Design review: a three-helix minibinder against a STAS/SEC14 domain-containing protein

The target is a STAS/SEC14 domain-containing protein from the PVC group of bacteria, possibly one domain of a longer chain.

Target sequence: MPFNIEYDTDEDIIVSTFIGEITMTVVKEYLAALLPVLEETRCRKLLSDSRNGELKLSSIDILNFPKIAKASPLTENLKRAVLTKPGMSGYELYESISMTHGQNVKLFKTRAEAIAWLQADH

The binder is a minibinder of 66 residues.

Starting binder sequence: SNNSREDSMSPREQLALKAREYRRDERRLRAAQRAGGPGEREIAAKARRLERIVRVLRREVAEMPD

The two are predicted to dock like this:
């Protein structure tokens, strides 16, 4: 499995961990798996740990992502922190495109900063 | 259908087209920012995001083979 989805009951955060190549196929499979977790937990805070993943989306794929997100469980009410390694290409474009289209997404390099942001009231 | 024209565009041409579209949107938001009014801070933030997008896409276009 290129991803794992867990609900952290103590933090009230869904944690998605990606390992290996993150292709558009993986993204679509992930979104399908995420939906029942969101429905069951009713959680609105998502941590996507991509530090061991490699974004394999072209810039065209990233530019088309808002259309995919609107047809998916990635609603504007879902607060999403994305953990990446320094210098990983594509994630800054992804963040900028997503935010331009109304998604509540932010990149982080450390888990502690991501959790702090997810738990903040703003 | 006319999709065959778009299907024949190279990845470089597709990115260049998108860069022009986002640049047009950025210019519109910068004009609105200069006009002032409610939501100026949010408009400025959106314009800065569009500027970053355009910069990334133009760099990629410059690096791609013809």

Every structure and every outcome below was computed, so each verdict is a predicted change in binding, not one measured at the bench.

The first trial made the replacement Ser10→Ile in the loop ahead of the binder's second helix. Predicted affinity was about unchanged, and the starting design stayed the incumbent. Ser10 had no lasting contact with the target, and Ile10 found none either. A greasy side chain probably adds little where there is no target surface for it to cover.

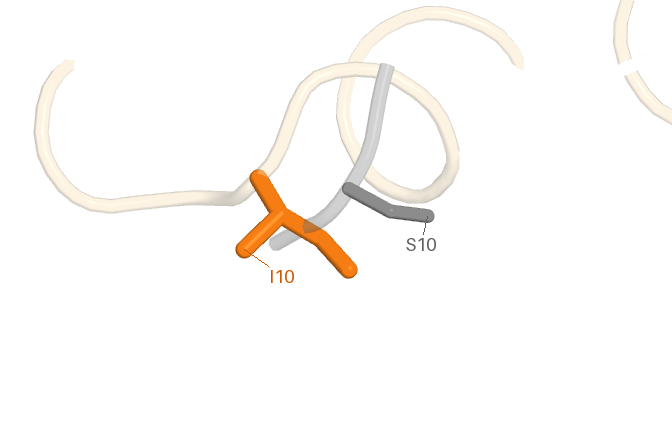
Close-up of Ser10→Ile, with the old side chain in gray and the new one in orange; target residues would be blue, but none is close enough to be drawn. Each close-up shows one of several predicted models, with close polar atoms joined by dashes; only those that persist from model to model count as bonds in the text.

The second trial paired two neighbors on helix 3, Arg52→Gln/Ile53→Lys. The pair was predicted to weaken binding severely, and it was dropped. In the incumbent, Ile53 lay against the target's Leu93, Ser96 and Ile97, while Arg52 only grazed the target's Ser96. With both changed, the model no longer placed the binder dependably, so no new contacts can be read. A charged lysine is a poor match for a largely greasy patch, which may be part of the reason, but the pair does not show which replacement did the damage.

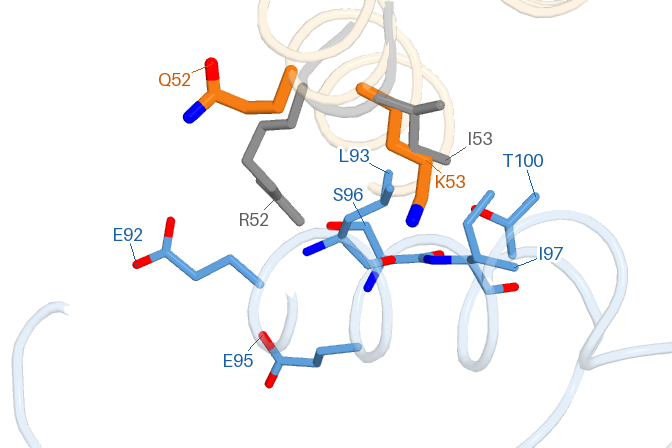
Close-up of Arg52→Gln/Ile53→Lys, the variant laid onto the earlier design's pose, with target residues Glu92, Leu93, Glu95, Ser96, Ile97 and Thr100.

The third trial changed two more helix 3 positions, Arg49→Asp/Glu60→Gln. Predicted affinity fell, and the incumbent was kept. Arg49 had rested on the target's Met99, and Glu60 had hydrogen-bonded to the target's Ser59. Neither contact could be confirmed in the variant, whose placement was uncertain. One replacement reversed a charge and the other removed one, and either could have contributed; the trial cannot separate them.

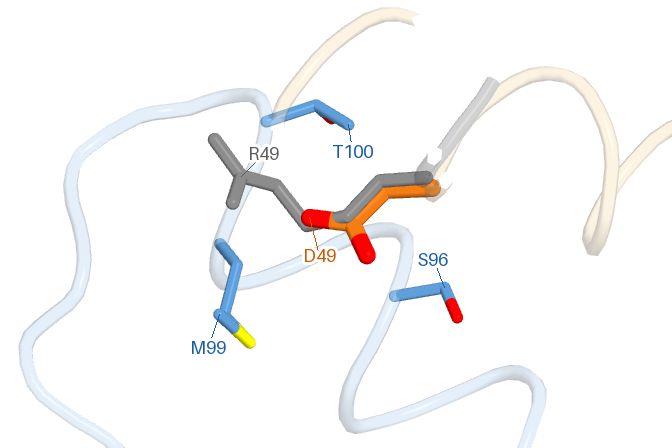
Close-up of Arg49→Asp, with target residues Ser96, Met99 and Thr100.

The fourth trial was Ala47→Leu/Val56→Glu, again on helix 3. Binding was predicted to stay about the same, so neither replacement was carried forward. Residue 47 had no lasting contact before or after. Val56 had only skimmed the target's Leu93, and Glu56 lost even that, while the binder's Arg52 gained a hydrogen bond to the target's Ser96. Since Val56 had been contributing so little contact, there was perhaps little to lose.

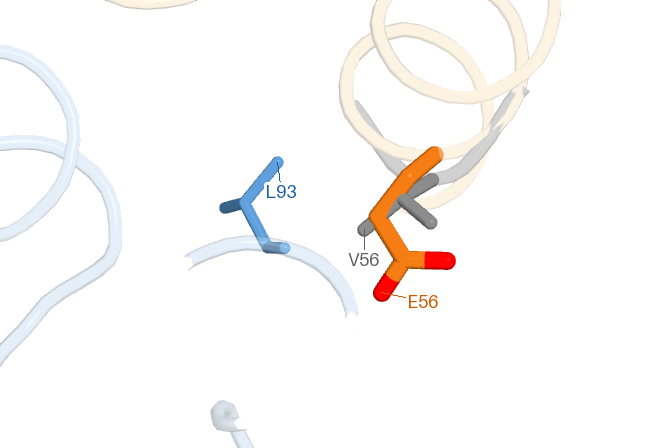
Close-up of Val56→Glu, with target residue Leu93.

The fifth trial tested residue 53 alone, with Ile53→Gln. Predicted affinity was far lower, and the incumbent stood. Ile53's packing on the target's Leu93, Ser96 and Ile97 had no reliable replacement, because the variant's placement was uncertain. Glutamine carries no charge, so charge is not needed to explain the loss; putting a polar side chain where a greasy one had been is the likelier cause.

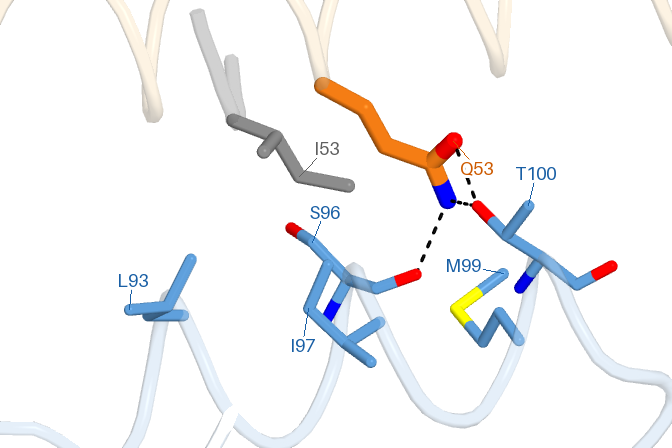
Close-up of Ile53→Gln, with target residues Leu93, Ser96, Ile97, Met99 and Thr100.

The sixth trial combined Ala45→Arg/Val56→Ile on helix 3. The pair was predicted to strengthen binding, and both replacements were carried into a new incumbent. Arg45 made no lasting contact in this model. Ile56, one carbon larger than valine, settled against the target's Glu92 and Leu93. Nearby, the binder's Arg52 formed a salt bridge with the target's Glu92, and Leu57 came to rest on the target's Leu93. The extra greasy surface at 56 plausibly helped, though the two replacements were never tested apart.

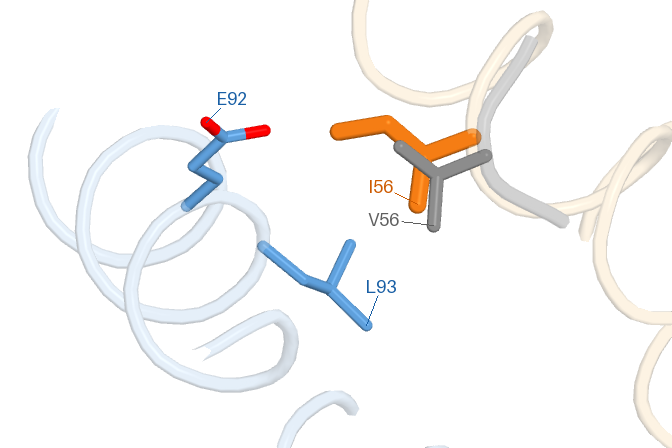
Close-up of Val56→Ile, with target residues Glu92 and Leu93.

The seventh trial was Asp7→Glu on helix 1. Predicted affinity was essentially level, and the incumbent did not change. Neither acid had a lasting contact with the target. The replacement also kept the same negative charge, so a flat result is unsurprising.

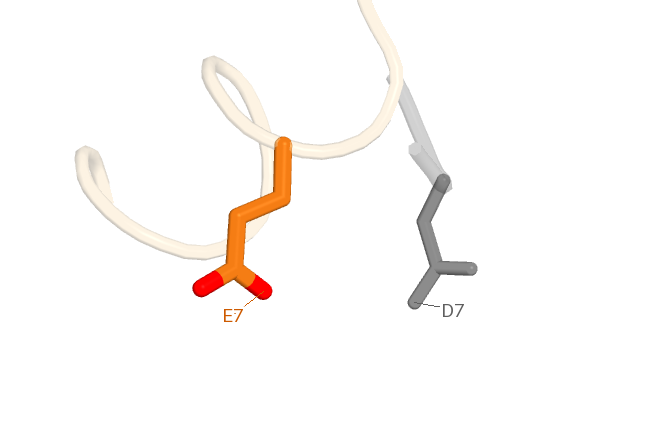
Close-up of Asp7→Glu, the old binder laid onto the new pose, with no target residue close enough to be drawn.

The eighth trial cut back a helix 2 side chain with Leu15→Ser. It was predicted to diminish binding and was not kept. Leu15 had packed against the target's Ser59 and Ile60; Ser15 only brushed the same two residues. The binder's Leu57 also lost its hold on the target's Leu93. Serine is smaller and more polar than leucine, so it probably covers the greasy Ile60 less well.

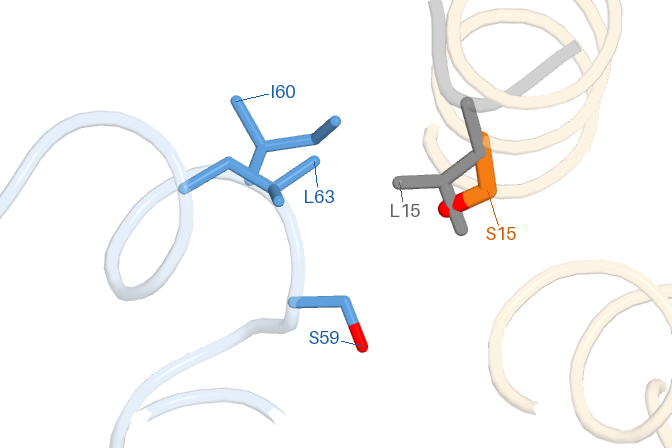
Close-up of Leu15→Ser, with target residues Ser59, Ile60 and Leu63.

The ninth trial joined Ile56→Gln/Glu60→Met on helix 3. Predicted affinity dropped sharply, and the incumbent remained. Ile56 had covered the target's Glu92 and Leu93, and Glu60 had hydrogen-bonded to the target's Ser59; neither could be traced in the variant's unreliable placement. The pair put a polar group where a greasy one had been and a greasy group where an acid had been. Either mismatch could have hurt, and the trial does not divide the blame.

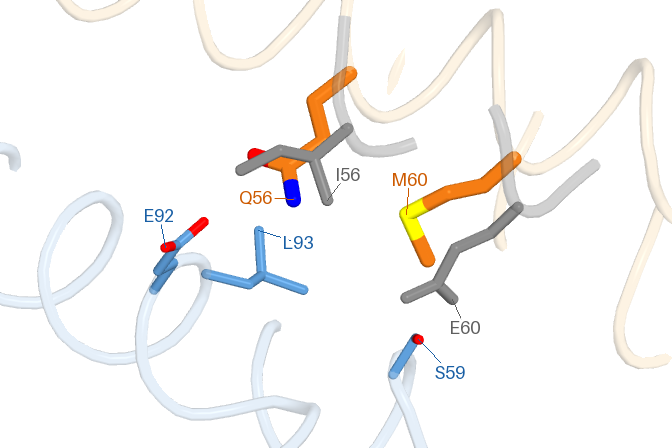
Close-up of Ile56→Gln/Glu60→Met, with target residues Ser59, Glu92 and Leu93.

The tenth trial spanned two helices with Leu15→Tyr/Ile53→Arg. Binding was predicted to be far weaker, and both replacements were discarded. The incumbent's Leu15 touched the target's Ser59 and Ile60, and its Ile53 touched Leu93, Ser96 and Ile97. The model gave no trustworthy arrangement for the new side chains. Arginine's charge at 53 is a likely contributor, given how badly uncharged glutamine had fared there, but the effect of Tyr15 remains unknown.

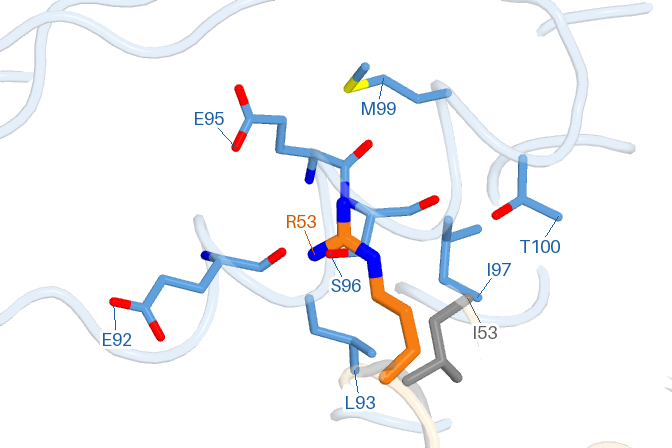
Close-up of Ile53→Arg, the variant laid onto the earlier design's pose, with target residues Glu92, Leu93, Glu95, Ser96, Ile97, Met99 and Thr100.

The eleventh trial was Gln14→Ile, near the start of helix 2. Predicted affinity rose, and Ile14 joined the incumbent. Both side chains packed on the target's Ile60, so the partner stayed the same while the chemistry changed. An isoleucine against an isoleucine is a better greasy match than a glutamine, which probably accounts for some of the gain. The binder's Tyr22 also picked up a hydrogen bond to the target's His101.

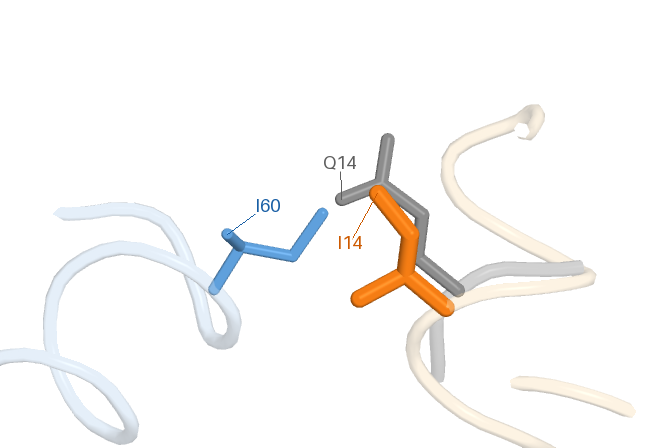
Close-up of Gln14→Ile, with target residue Ile60.

The twelfth trial returned to helix 3 with Ile56→Leu. It was expected neither to help nor to hurt, and Ile56 stayed. Leu56 packed on the same target residues, Glu92 and Leu93, although the binder's Ile53 lost its contact with Leu93. The two side chains are equally greasy and equal in size, which fits a near tie.

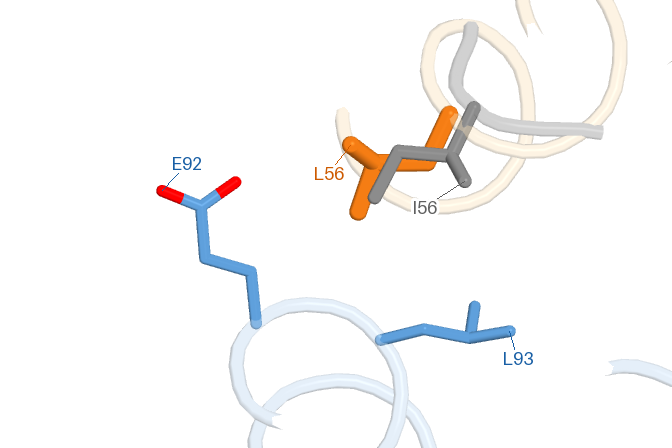
Close-up of Ile56→Leu, with target residues Glu92 and Leu93.

The thirteenth trial paired Ser10→Thr/Ile14→Lys. The pair was expected to hurt binding, and the incumbent held. Residue 10 again had no lasting contact. Ile14 had packed on the target's Ile60, whereas Lys14 only grazed it. The binder's Tyr22 gained packing on the target's Leu63 but lost its hydrogen bond to His101. A charged side chain facing Ile60 is the likelier problem, though Thr10 was not tested separately.

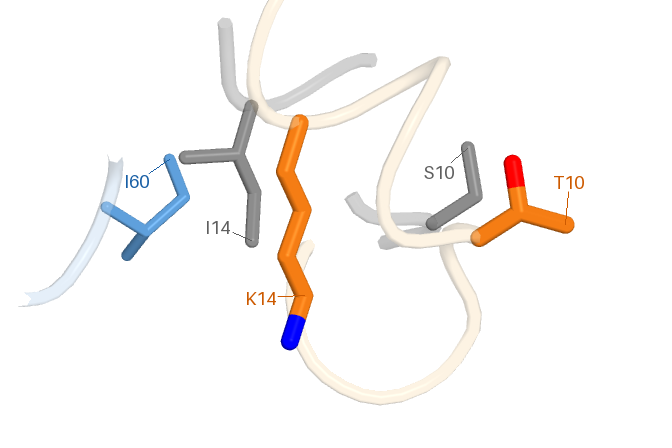
Close-up of Ser10→Thr/Ile14→Lys, with target residue Ile60.

The fourteenth trial tried an aromatic side chain at the center of helix 3's contact face, Ile53→Tyr. Predicted affinity was much lower, and Ile53 was retained. Isoleucine's contacts with the target's Leu93, Ser96 and Ile97 were not dependably replaced. Tyrosine is largely greasy but bulkier than isoleucine and carries a polar hydroxyl, so size, polarity or both may have counted against it.

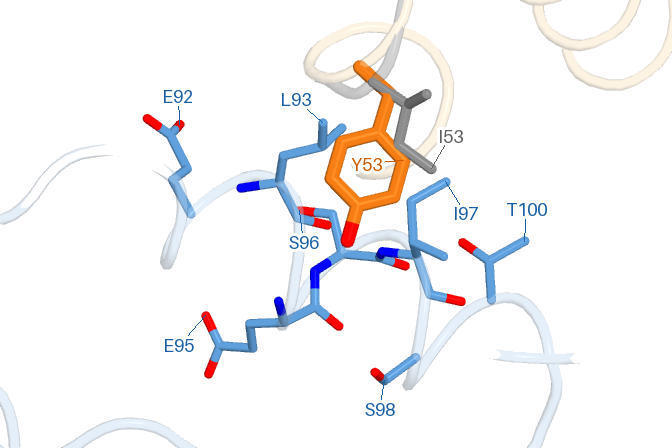
Close-up of Ile53→Tyr, the variant laid onto the earlier design's pose, with target residues Glu92, Leu93, Glu95, Ser96, Ile97, Ser98 and Thr100.

The fifteenth trial shortened a helix 3 side chain with Arg49→Ala. It was predicted to boost binding, and Ala49 entered the incumbent. Arg49 had packed on the target's Ser96, Met99 and Thr100; Ala49 kept the first two. The binder's Tyr22 gained packing on the target's Leu63 but lost its hydrogen bond to His101, and Arg52 lost both its packing and its salt bridge with Glu92. On balance contacts were lost, so they do not explain the gain. A small, uncharged side chain may simply suit this spot beside Met99 better.

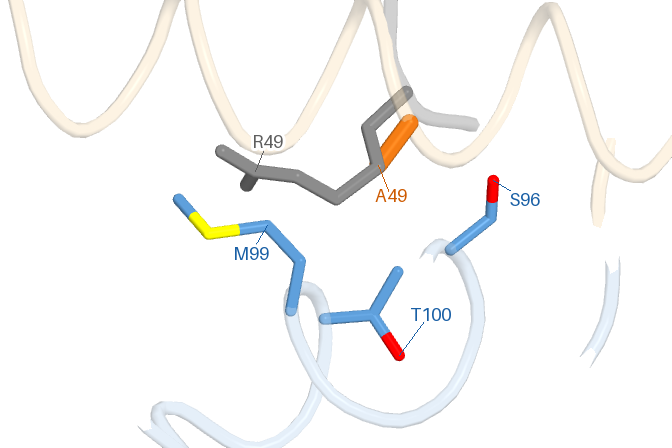
Close-up of Arg49→Ala, with target residues Ser96, Met99 and Thr100.

The sixteenth trial changed two acids, Glu21→Gly on helix 2 and Glu42→Arg on helix 3, written together as Glu21→Gly/Glu42→Arg. Predicted affinity barely moved, and the incumbent was kept. Neither position had a lasting target contact before or after, which is consistent with the flat result.

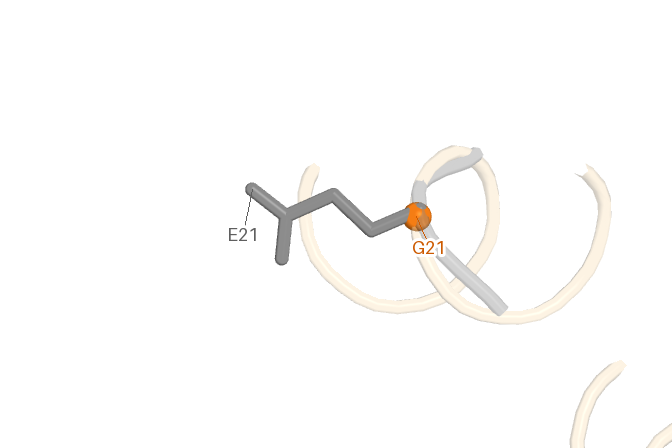
Close-up of Glu21→Gly, with no target residue close enough to be drawn.

The seventeenth trial was Lys46→Ala on helix 3. Predicted affinity was lower, and Lys46 stayed. Lysine had made light contact with the target's Met99 and Thr100; alanine kept only a slight touch on Thr100. The shorter side chain reaches less of the target, which may be the cause, though the contact lost was a small one.

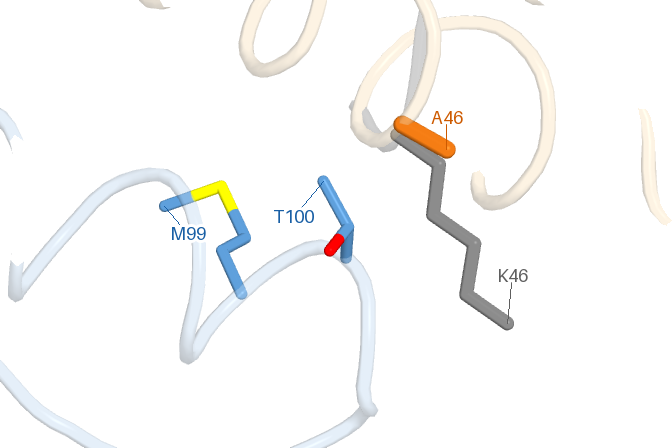
Close-up of Lys46→Ala, with target residues Met99 and Thr100.

The eighteenth trial was Ala49→Thr. It was predicted to weaken binding, so Ala49 was kept. Thr49 still packed on the target's Ser96 but lost Met99, and the binder's Leu50 lost its packing on the target's Thr100. Arg52 regained packing on Glu92, evidently without making up the difference. Threonine is larger and more polar than alanine, and either property may suit this spot less well.

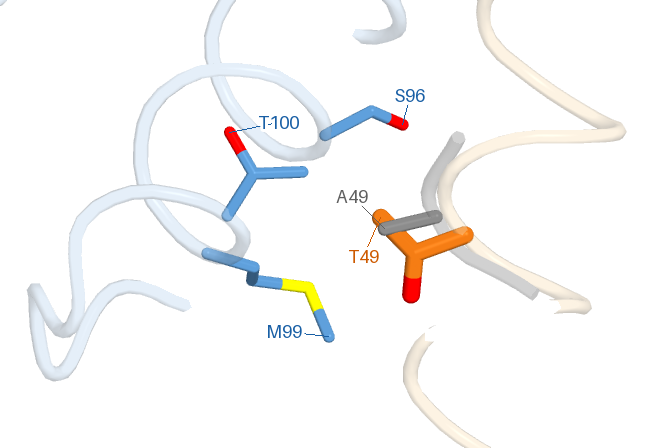
Close-up of Ala49→Thr, with target residues Ser96, Met99 and Thr100.

The best design overall was therefore the incumbent set by the fifteenth trial, carrying Ala45→Arg, Val56→Ile, Gln14→Ile and Arg49→Ala. Its predicted affinity is far higher than the starting design's.

Final binder sequence: SNNSREDSMSPREILALKAREYRRDERRLRAAQRAGGPGEREIARKARALERIVRILRREVAEMPD

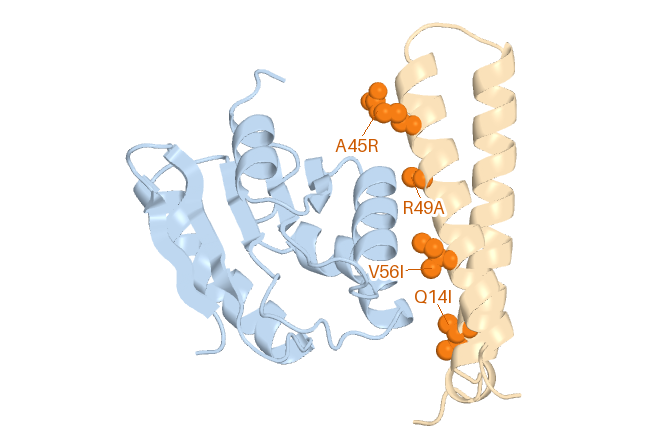
The whole final complex, with the target in pale blue, the binder in pale orange and the side chains that differ from the start as orange spheres.

What this target wants, as far as the predictions go, is a greasy ridge from helix 3 with support from helix 2. Position 53 matters most clearly: they favor isoleucine against the target's Leu93, Ser96 and Ile97, and glutamine and tyrosine each failed badly there on their own. Lysine and arginine fared no better, though only in pairs. At 56 they favor isoleucine or leucine beside Glu92 and Leu93; glutamine is best avoided, with the caution that it was tested alongside a change at 60.

On helix 2, they favor isoleucine at 14 and leucine at 15, both near the target's Ile60. Lysine at 14 and serine at 15 look unfavorable, the lysine again judged only in a pair. Beside Met99, position 49 favors small, uncharged alanine over arginine or threonine, while neighboring 46 favors keeping lysine over alanine.

Glu60, which hydrogen-bonds to the target's Ser59, is prudent to keep, but it was never changed alone. Lys18, Tyr22, Leu50 and Leu57 also touch the target in the final model and were never varied, so their importance is unproven. Changes at 7, 10, 21 and 42, away from the target, offered no predicted gain. The predictions favor spending effort on the contact face: fit greasy side chains to its greasy patches, and avoid placing charge or extra polarity there.